Client: Which surface of the target does my minibinder cover?

Consultant: A largely acidic patch on a SUKH superfamily protein, where aspartates and glutamates lie alongside a tyrosine, a glutamine and an arginine. The binder's second and third helices face it. All structures and binding outcomes here are computed, not measured.

Client: The target sequence is: MITSIKEYLRDNLDADDYRIGGTADPGQIASAESMLGVRFPDDYQHFLAEVGWIEVYNSYWFGVPADLEAGEGSVVRMTHYARQNWNLPGELFVIFSSDDQVLWCLDGSRRVPESRVVAFDTRQRKLTGSVADSFGEALVAFLQE

The starting binder, our first reference, is: MEYFERALERMKEMYEGDFDLEEAEELKAEVNERYEETVERLNELLEENEGDEEVVEEIKEVKKEVRRAYGKIGKVYRLILEKAAEQ

The predicted pose of the binder on its target:
Amino acid sequence: MITSIKEYLRDNLDADDYRIGGTADPGQIASAESMLGVRFPDDYQHFLAEVGWIEVYNSYWFGVPADLEAGEGSVVRMTHYARQNWNLPGELFVIFSSDDQVLWCLDGSRRVPESRVVAFDTRQRKLTGSVADSFGEALVAFLQE
Amino acid sequence: MEYFERALERMKEMYEGDFDLEEAEELKAEVNERYEETVERLNELLEENEGDEEVVEEIKEVKKEVRRAYGKIGKVYRLILEKAAEQ
């Protein structure tokens, strides 16, 4: 369906509806994995390498900026925050948030081609269900909602 | 659409002034429900008007406006949560 996220955003949304962060190289990706103690699935690594991070409709699709601990759109910063403040399980990392009520997460306990996207409720501090079968599926569904 | 603009204004008033966290949570829950209903209805309208290019484009523009307002409401709500956590 969507073969290039950057082209889709440019062609289908107004310029002030989104921002795209910088792409990450393999070393930056490996550093983020090490800091979080997780393995990123292949499709998420592709997003990091080809797109970066996205803010769209005031929601973040997190990535790997140059400053992992303080940079805008950082999956490391957001995941650490969720672990510290809402007891997010250590095998999970946060790939999407809009209002911090429900976080969309991936399981990073093993390196896999794709990992199921699950919802974590910050008020209940527990998993509440499945969002999509993969990062790519979740992103496309959100953009086309 | 007027609903979402009013909800955004109310959320901003809470953030800028004194706020009751419970009131903010109740408003956000109401907004969430209304948003889901609105998007569902807009998608039904897109299906009903498939083939009428002008009408479809108008519906898509309304949907973008709804999504923008909803996102802004969520952003202000997140700021309220952060402010509450600092105390």
């Amino acid at each position: 369906m969507i073969t290039s996220i950057k082209e889709y955003l440019r062609d289908n949304l107004d310029a002030d509806d989104y921002r795209i962060g910088g792409t990450a190289d393999p070393g930056q990706i490996a550093s983020a994995e090490s800091m979080l103690g997780v393995r990123f699935p292949d499709d998420y690594q592709h997003f990091l390498a080809e797109v970066g991070w996205i803010e769209v409709y005031n929601s973040y699709w997190f990535g790997v900026p140059a400053d992992l601990e303080a940079g805008e759109g950082s999956v490391v910063r957001m995941t650490h925050y969720a672990r510290q403040n809402w007891n997010l399980p250590g095998e999970l990392f946060v790939i999407f948030s809009s209002d911090d009520q429900v976080l969309w997460c991936l399981d990073g306990s093993r390196r896999v081609p794709e990992s199921r996207v699950v919802a974590f409720d910050t008020r209940q501090r527990k998993l509440t269900g499945s969002v999509a079968d993969s990062f790519g599926e979740a992103l496309v569904a959100f953009l086309q909602e | 659409m007027e609903y979402f603009e009013r909800a955004l204004e109310r959320m901003k008033e809470m953030y800028e002034g004194d706020f009751d966290l419970e009131e903010a949570e109740e408003l956000k829950a109401e907004v969430n429900e209304r948003y889901e209903e609105t998007v569902e209805r807009l998608n039904e309208l897109l299906e009903e008007n498939e083939g009428d290019e002008e009408v479809v484009e108008e519906i898509k523009e309304v949907k973008k406006e709804v999504r923008r307002a909803y996102g802004k409401i969520g952003k202000v709500y997140r700021l309220i949560l952060e402010k509450a956590a600092e105390q």

Binder Gly71, in helix 3, grazes target Tyr57 and Asn58. Say we make Gly71Leu: gain, loss, or no real change?

Consultant: A large predicted loss. The mutant has no reliable placement on the target, probably because leucine needs room that glycine's close approach doesn't leave.

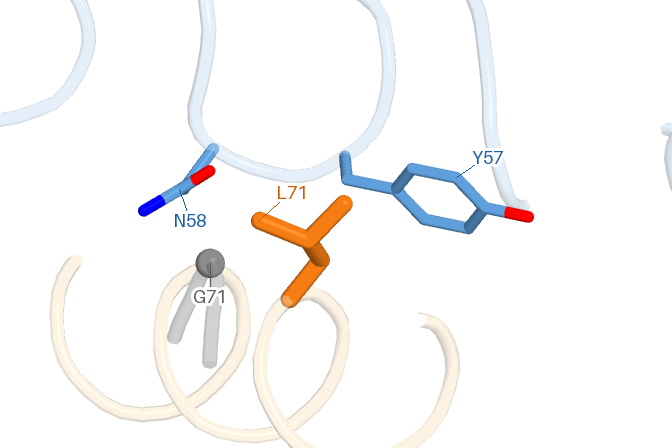
Gly71Leu beside target Tyr57 and Asn58, with the old residue gray, the new one orange and target residues blue. Only one of the repeated predictions is pictured each time, with dashes for its possible hydrogen bonds; only those that persist from model to model count as bonds in the text.

Client: Binder Arg78, also in helix 3, rests against target Asp100. Does Gly71His with Arg78Asn reduce affinity?

Consultant: Yes, predicted affinity falls sharply, and no convincing complex emerges. Histidine may crowd the interface while asparagine gives up reach and charge, but their effects can't be separated.

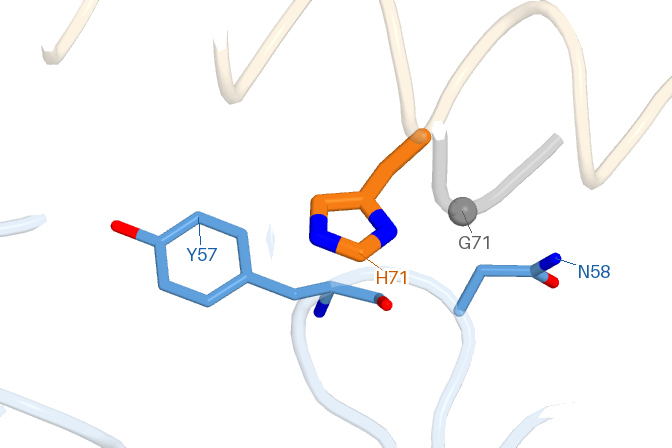
Gly71His beside target Tyr57 and Asn58.

Client: Binder Lys63, in helix 3, hydrogen-bonds to target Glu145's backbone. Is a mutant with Lys63His and Gly71Thr worse than the reference?

Consultant: Yes, it is predicted to bind far worse. Its placement is uncertain. Branched threonine may fit poorly, or histidine may fall short of lysine's partner.

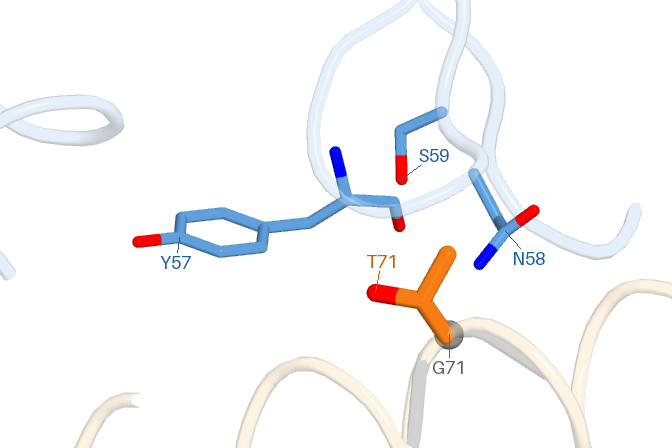
Gly71Thr, overlaid on the reference pose, near target Tyr57, Asn58 and Ser59.

Client: Binder Lys28, in helix 2, lies against target Asp99 and Gln101, forming a salt bridge and a hydrogen bond respectively. Your call on Lys28Leu with Gly71Ser: keep, cut, or indifferent?

Consultant: Cut; modelled binding worsens. Leu28 finds no stable partner, while Ser71 meets target Tyr57 and bonds through its backbone to target Asn58. The binder shifts, gaining some contacts but losing others with target Gln101 and Glu145. Small serine may be tolerable only with that shift, though losing lysine could also explain the decline.

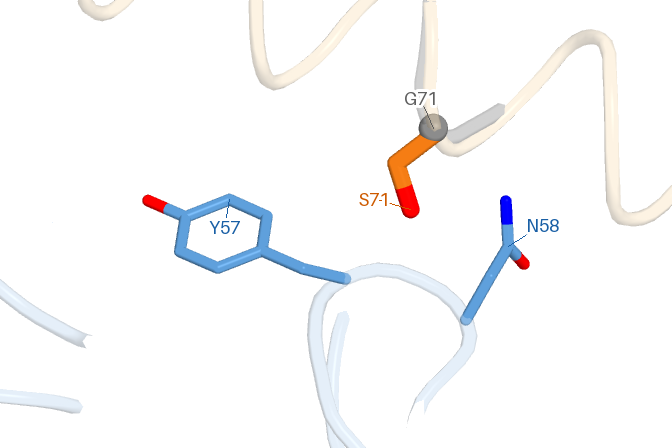
Gly71Ser near target Tyr57 and Asn58, with the old binder overlaid on the new pose.

Client: What does Lys28Asn with Arg78Tyr do to the interaction? The old residues touch target Asp99, Asp100 and Gln101.

Consultant: It loosens the predicted interaction greatly, leaving no dependable arrangement. Removing two positive charges beside an acidic loop is a plausible cause.

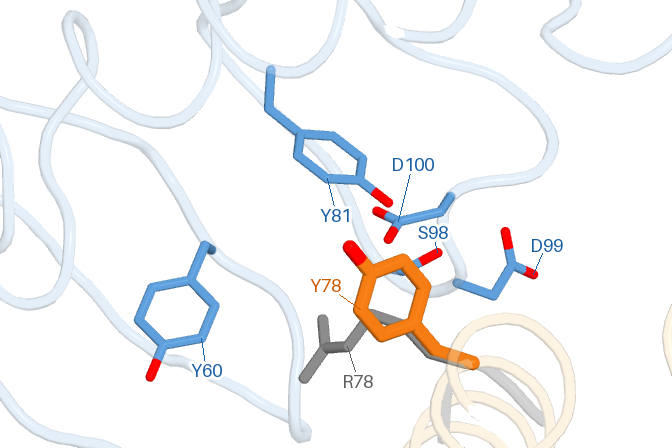
Arg78Tyr, overlaid on the reference pose, near target Tyr60, Asp99 and Asp100.

Client: Say we combine Lys28His, at that same bridge to target Asp99, with Lys64Arg, whose helix 3 lysine bonds to target Asn12's backbone. Gain, loss, or neither?

Consultant: A large computed loss, with no trustworthy pose. Arginine preserves charge and histidine mostly doesn't, so I suspect position 28, although neither swap is isolated.

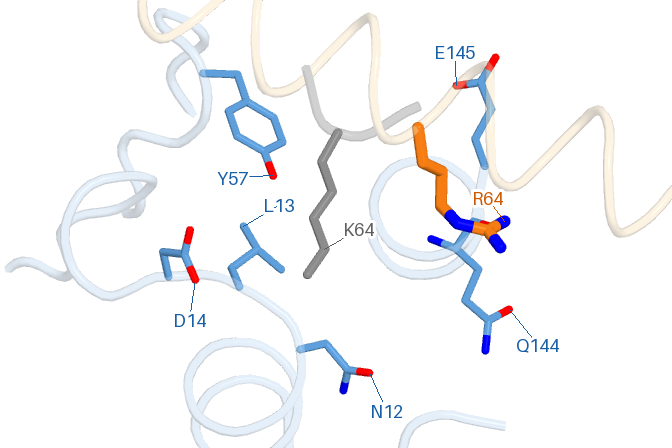
Lys64Arg near target Asn12, Asp14 and Glu145.

Client: Binder Asn32, in helix 2, hydrogen-bonds to target Gln101. Does Asn32Asp, with Arg78Trp at the contact with target Asp100, reduce affinity?

Consultant: Yes, expected affinity drops steeply, and the binder's position is unresolved. Adding an acid and replacing a positive charge with a bulky ring could both disagree with this acidic loop.

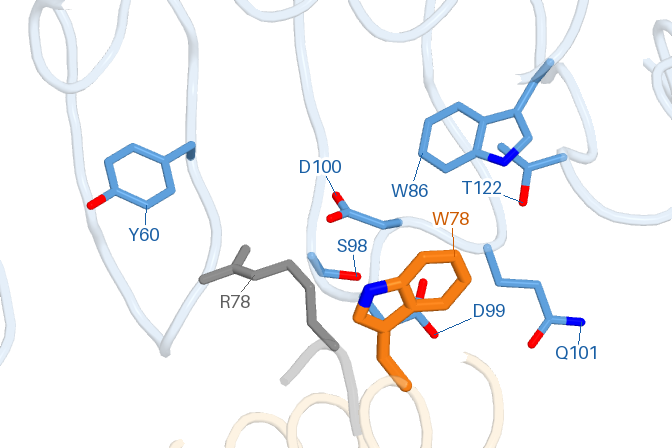
Arg78Trp near target Tyr60, Asp99 and Asp100.

Client: Binder Ala29, in helix 2, has no consistent target contact. Is the binder worse after Ala29Asp?

Consultant: No, it is predicted to bind far better, and becomes the reference. Asp29 forms a salt bridge with target Arg123, already a partner of binder Glu25. Binder Arg78 also gains a bond to target Ser98's backbone. The likely benefit is a second acid facing a positive spot on this otherwise acidic surface.

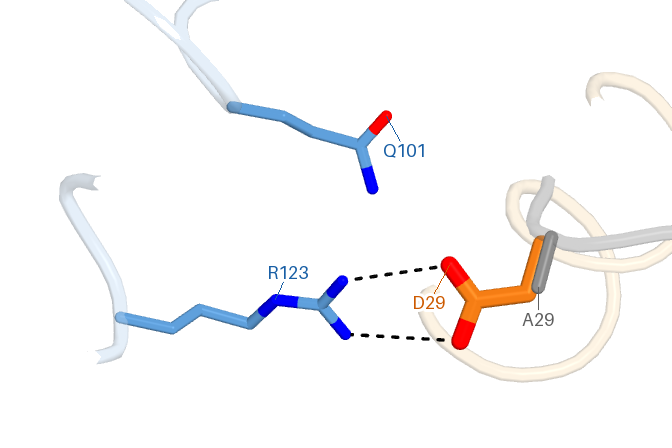
Ala29Asp beside target Gln101 and Arg123.

Client: Binder Glu50 sits in a loop without a regular target partner. Keep, cut, or indifferent on Glu50Ala?

Consultant: Indifferent; predicted binding is flat, so the reference stays. Alanine makes no lasting contact either, which probably explains it.

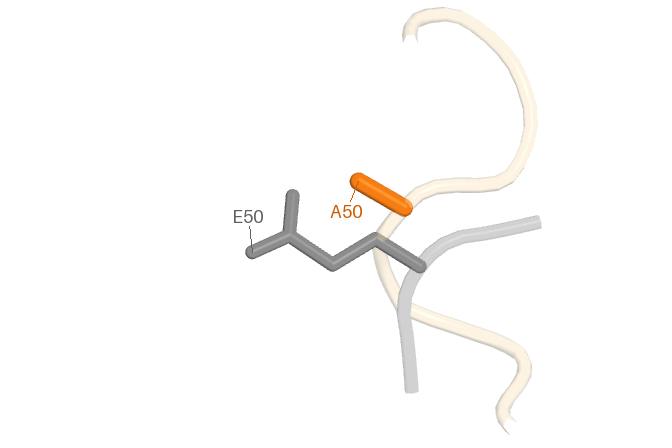
Glu50Ala, with no target residue close enough to draw.

Client: What does Asp29Phe do, replacing the acid that pairs with target Arg123?

Consultant: It greatly loosens the modelled interaction. Phenylalanine only brushes that arginine. Since both alanine and phenylalanine trail aspartate, charge appears to matter more here than filling space.

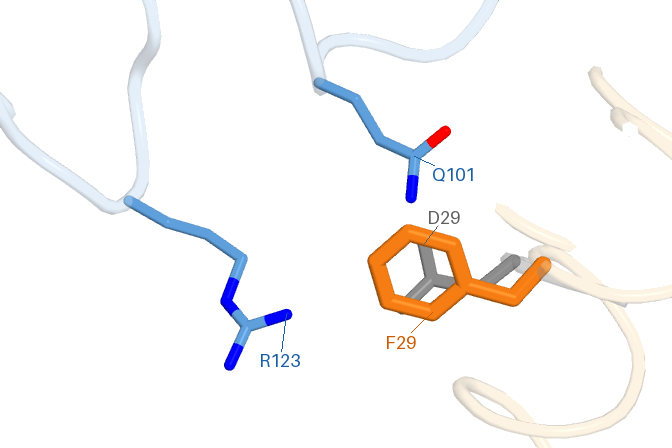
Asp29Phe beside target Gln101 and Arg123.

Client: Binder Arg78 now lies against target Tyr60, Asp99 and Asp100 and bonds to Ser98's backbone. Gain, loss, or no real change with Arg78His?

Consultant: A large predicted loss. Histidine scarcely reaches target Asp100, and binder Lys28 and Tyr77 lose contacts with target Gln101. This single swap suggests that arginine's length and charge matter, consistent with the paired swaps to asparagine, tyrosine and tryptophan.

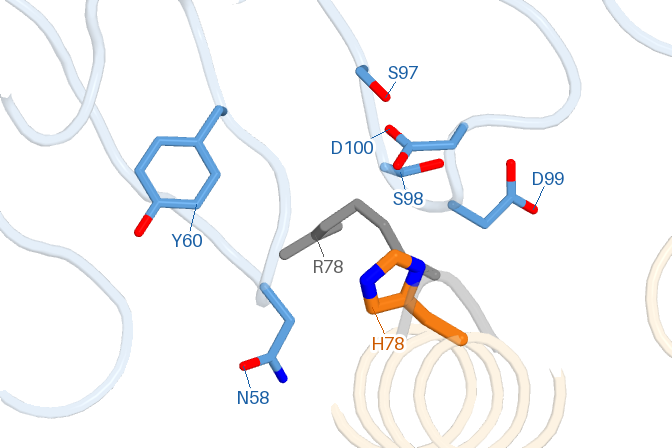
Arg78His near target Tyr60, Ser98, Asp99 and Asp100.

Client: Binder Arg68, in helix 3, forms salt bridges with target Asp14 and Asp17 and leans on target Tyr57. Does Arg68Ile reduce affinity?

Consultant: Yes, computed affinity decreases greatly. Isoleucine nestles against target Leu13 and Tyr57, but both bridges go. The binder also shifts, separating its Asp29 from target Arg123. Hydrophobic contact apparently cannot replace the charge pairing.

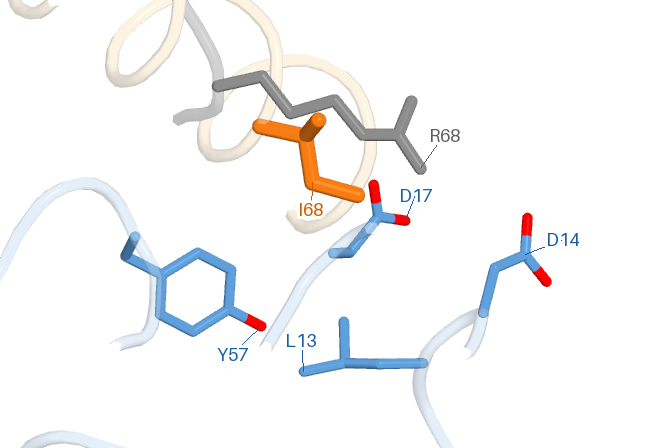
Arg68Ile near target Leu13, Asp14, Asp17 and Tyr57.

Client: Binder Tyr35, in helix 2, now skims target Glu145, and binder Leu81, in helix 3, sits against target Asp100. Is Tyr35Phe with Leu81Met worse than the reference?

Consultant: No, it is predicted to bind about the same, and isn't carried forward. Phe35 keeps the light touch, Met81 has no stable contact, and binder Lys63 gains packing against target Glu145. Neither the tyrosine hydroxyl nor the leucine contact seems essential.

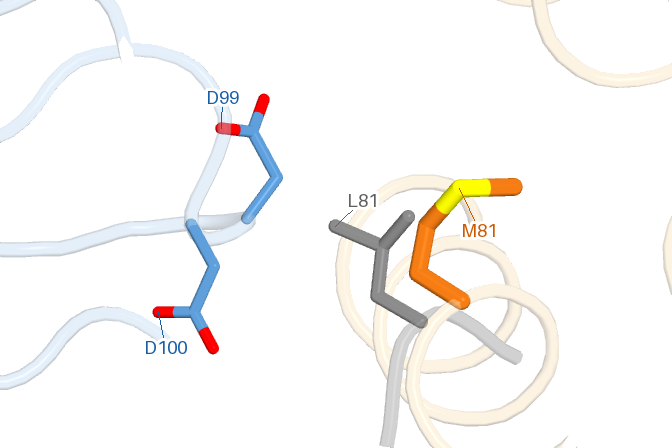
Leu81Met near target Asp99 and Asp100.

Client: Your call on Leu81Arg with Ala85Lys? The leucine contacts target Asp100, while the alanine, a helical turn later, just reaches target Tyr81.

Consultant: Keep; predicted binding improves, making this the reference. Binder Arg81 hydrogen-bonds to target Thr122 and Asp100's backbone, and binder Lys85 to target Tyr81 and Asn85. Long hydrogen-bond donors seem to suit this polar area, though neither swap can take the credit alone.

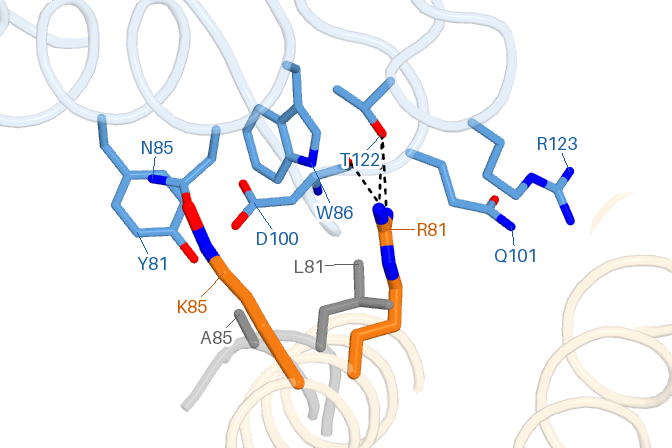
Leu81Arg and Ala85Lys near target Tyr81, Asn85, Asp100 and Thr122.

Client: Binder Glu40, in helix 2, has no lasting target contact. What does Glu40Ala do?

Consultant: Nothing notable; the modelled interaction holds, and the reference stands. Ala40 also lacks a partner, so the position probably contributes little. Elsewhere, binder Asp29 gains a hydrogen bond to target Gln101 without evident benefit.

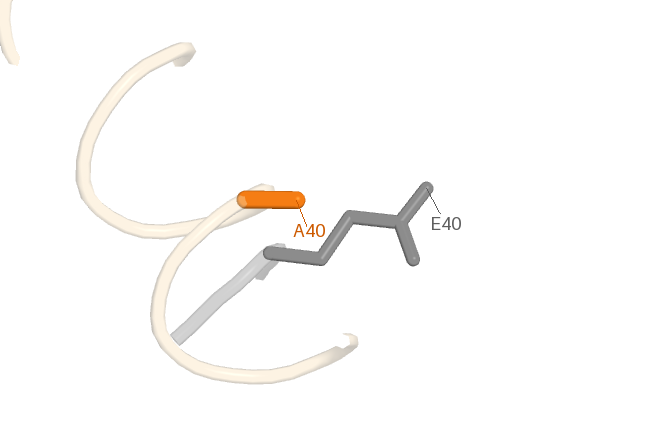
Glu40Ala, with no target residue near enough to show.

Client: Binder Glu33, in helix 2, lacks a stable target partner, and binder Tyr70, in helix 3, grazes target Asp99. Say we make Glu33Ala and Tyr70Lys: gain, loss, or neither?

Consultant: A large predicted loss. Ala33 stays unengaged and Lys70 only skims target Ser98, which hardly explains the drop. The cause may be indirect: contacts with target Gln101 and Glu145 disappear, while binder Lys28 and Lys75 approach like charges on target Arg123 and Arg19.

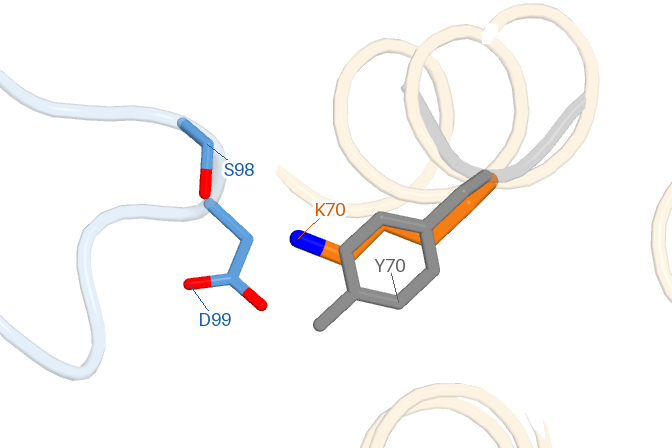
Tyr70Lys near target Ser98 and Asp99.

Client: Which design is best overall?

Consultant: The one carrying Ala29Asp, Leu81Arg and Ala85Lys. It is predicted to bind far better than the start, with a confidently modelled interface.

Its sequence is: MEYFERALERMKEMYEGDFDLEEAEELKDEVNERYEETVERLNELLEENEGDEEVVEEIKEVKKEVRRAYGKIGKVYRLIREKAKEQ

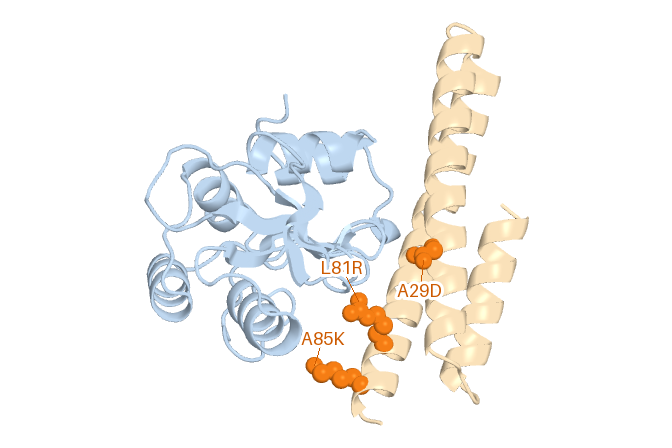
The final complex, with the target pale blue, the binder pale orange and side chains that differ from the start as orange spheres.

Client: So what does this target want from a binder?

Consultant: The predictions favor charges matched locally. That means binder Arg68 against target Asp14 and Asp17, binder Arg78 and probably Lys28 at the target's Asp99–Asp100 loop, and an acid at binder position 29 facing target Arg123. Binder Arg81 and Lys85, taken together, add useful hydrogen bonds. Binder Glu25, Arg67 and Lys75 also form modelled salt bridges, though no swap tests them.

The predictions also favor glycine at binder position 71, where the helix passes close to target Tyr57 and Asn58. Avoid bulk there, avoid trading the interface's charged residues for hydrophobic or shorter neutral ones, and be wary of changing binder Glu33 and Tyr70 together, however little they appear to touch.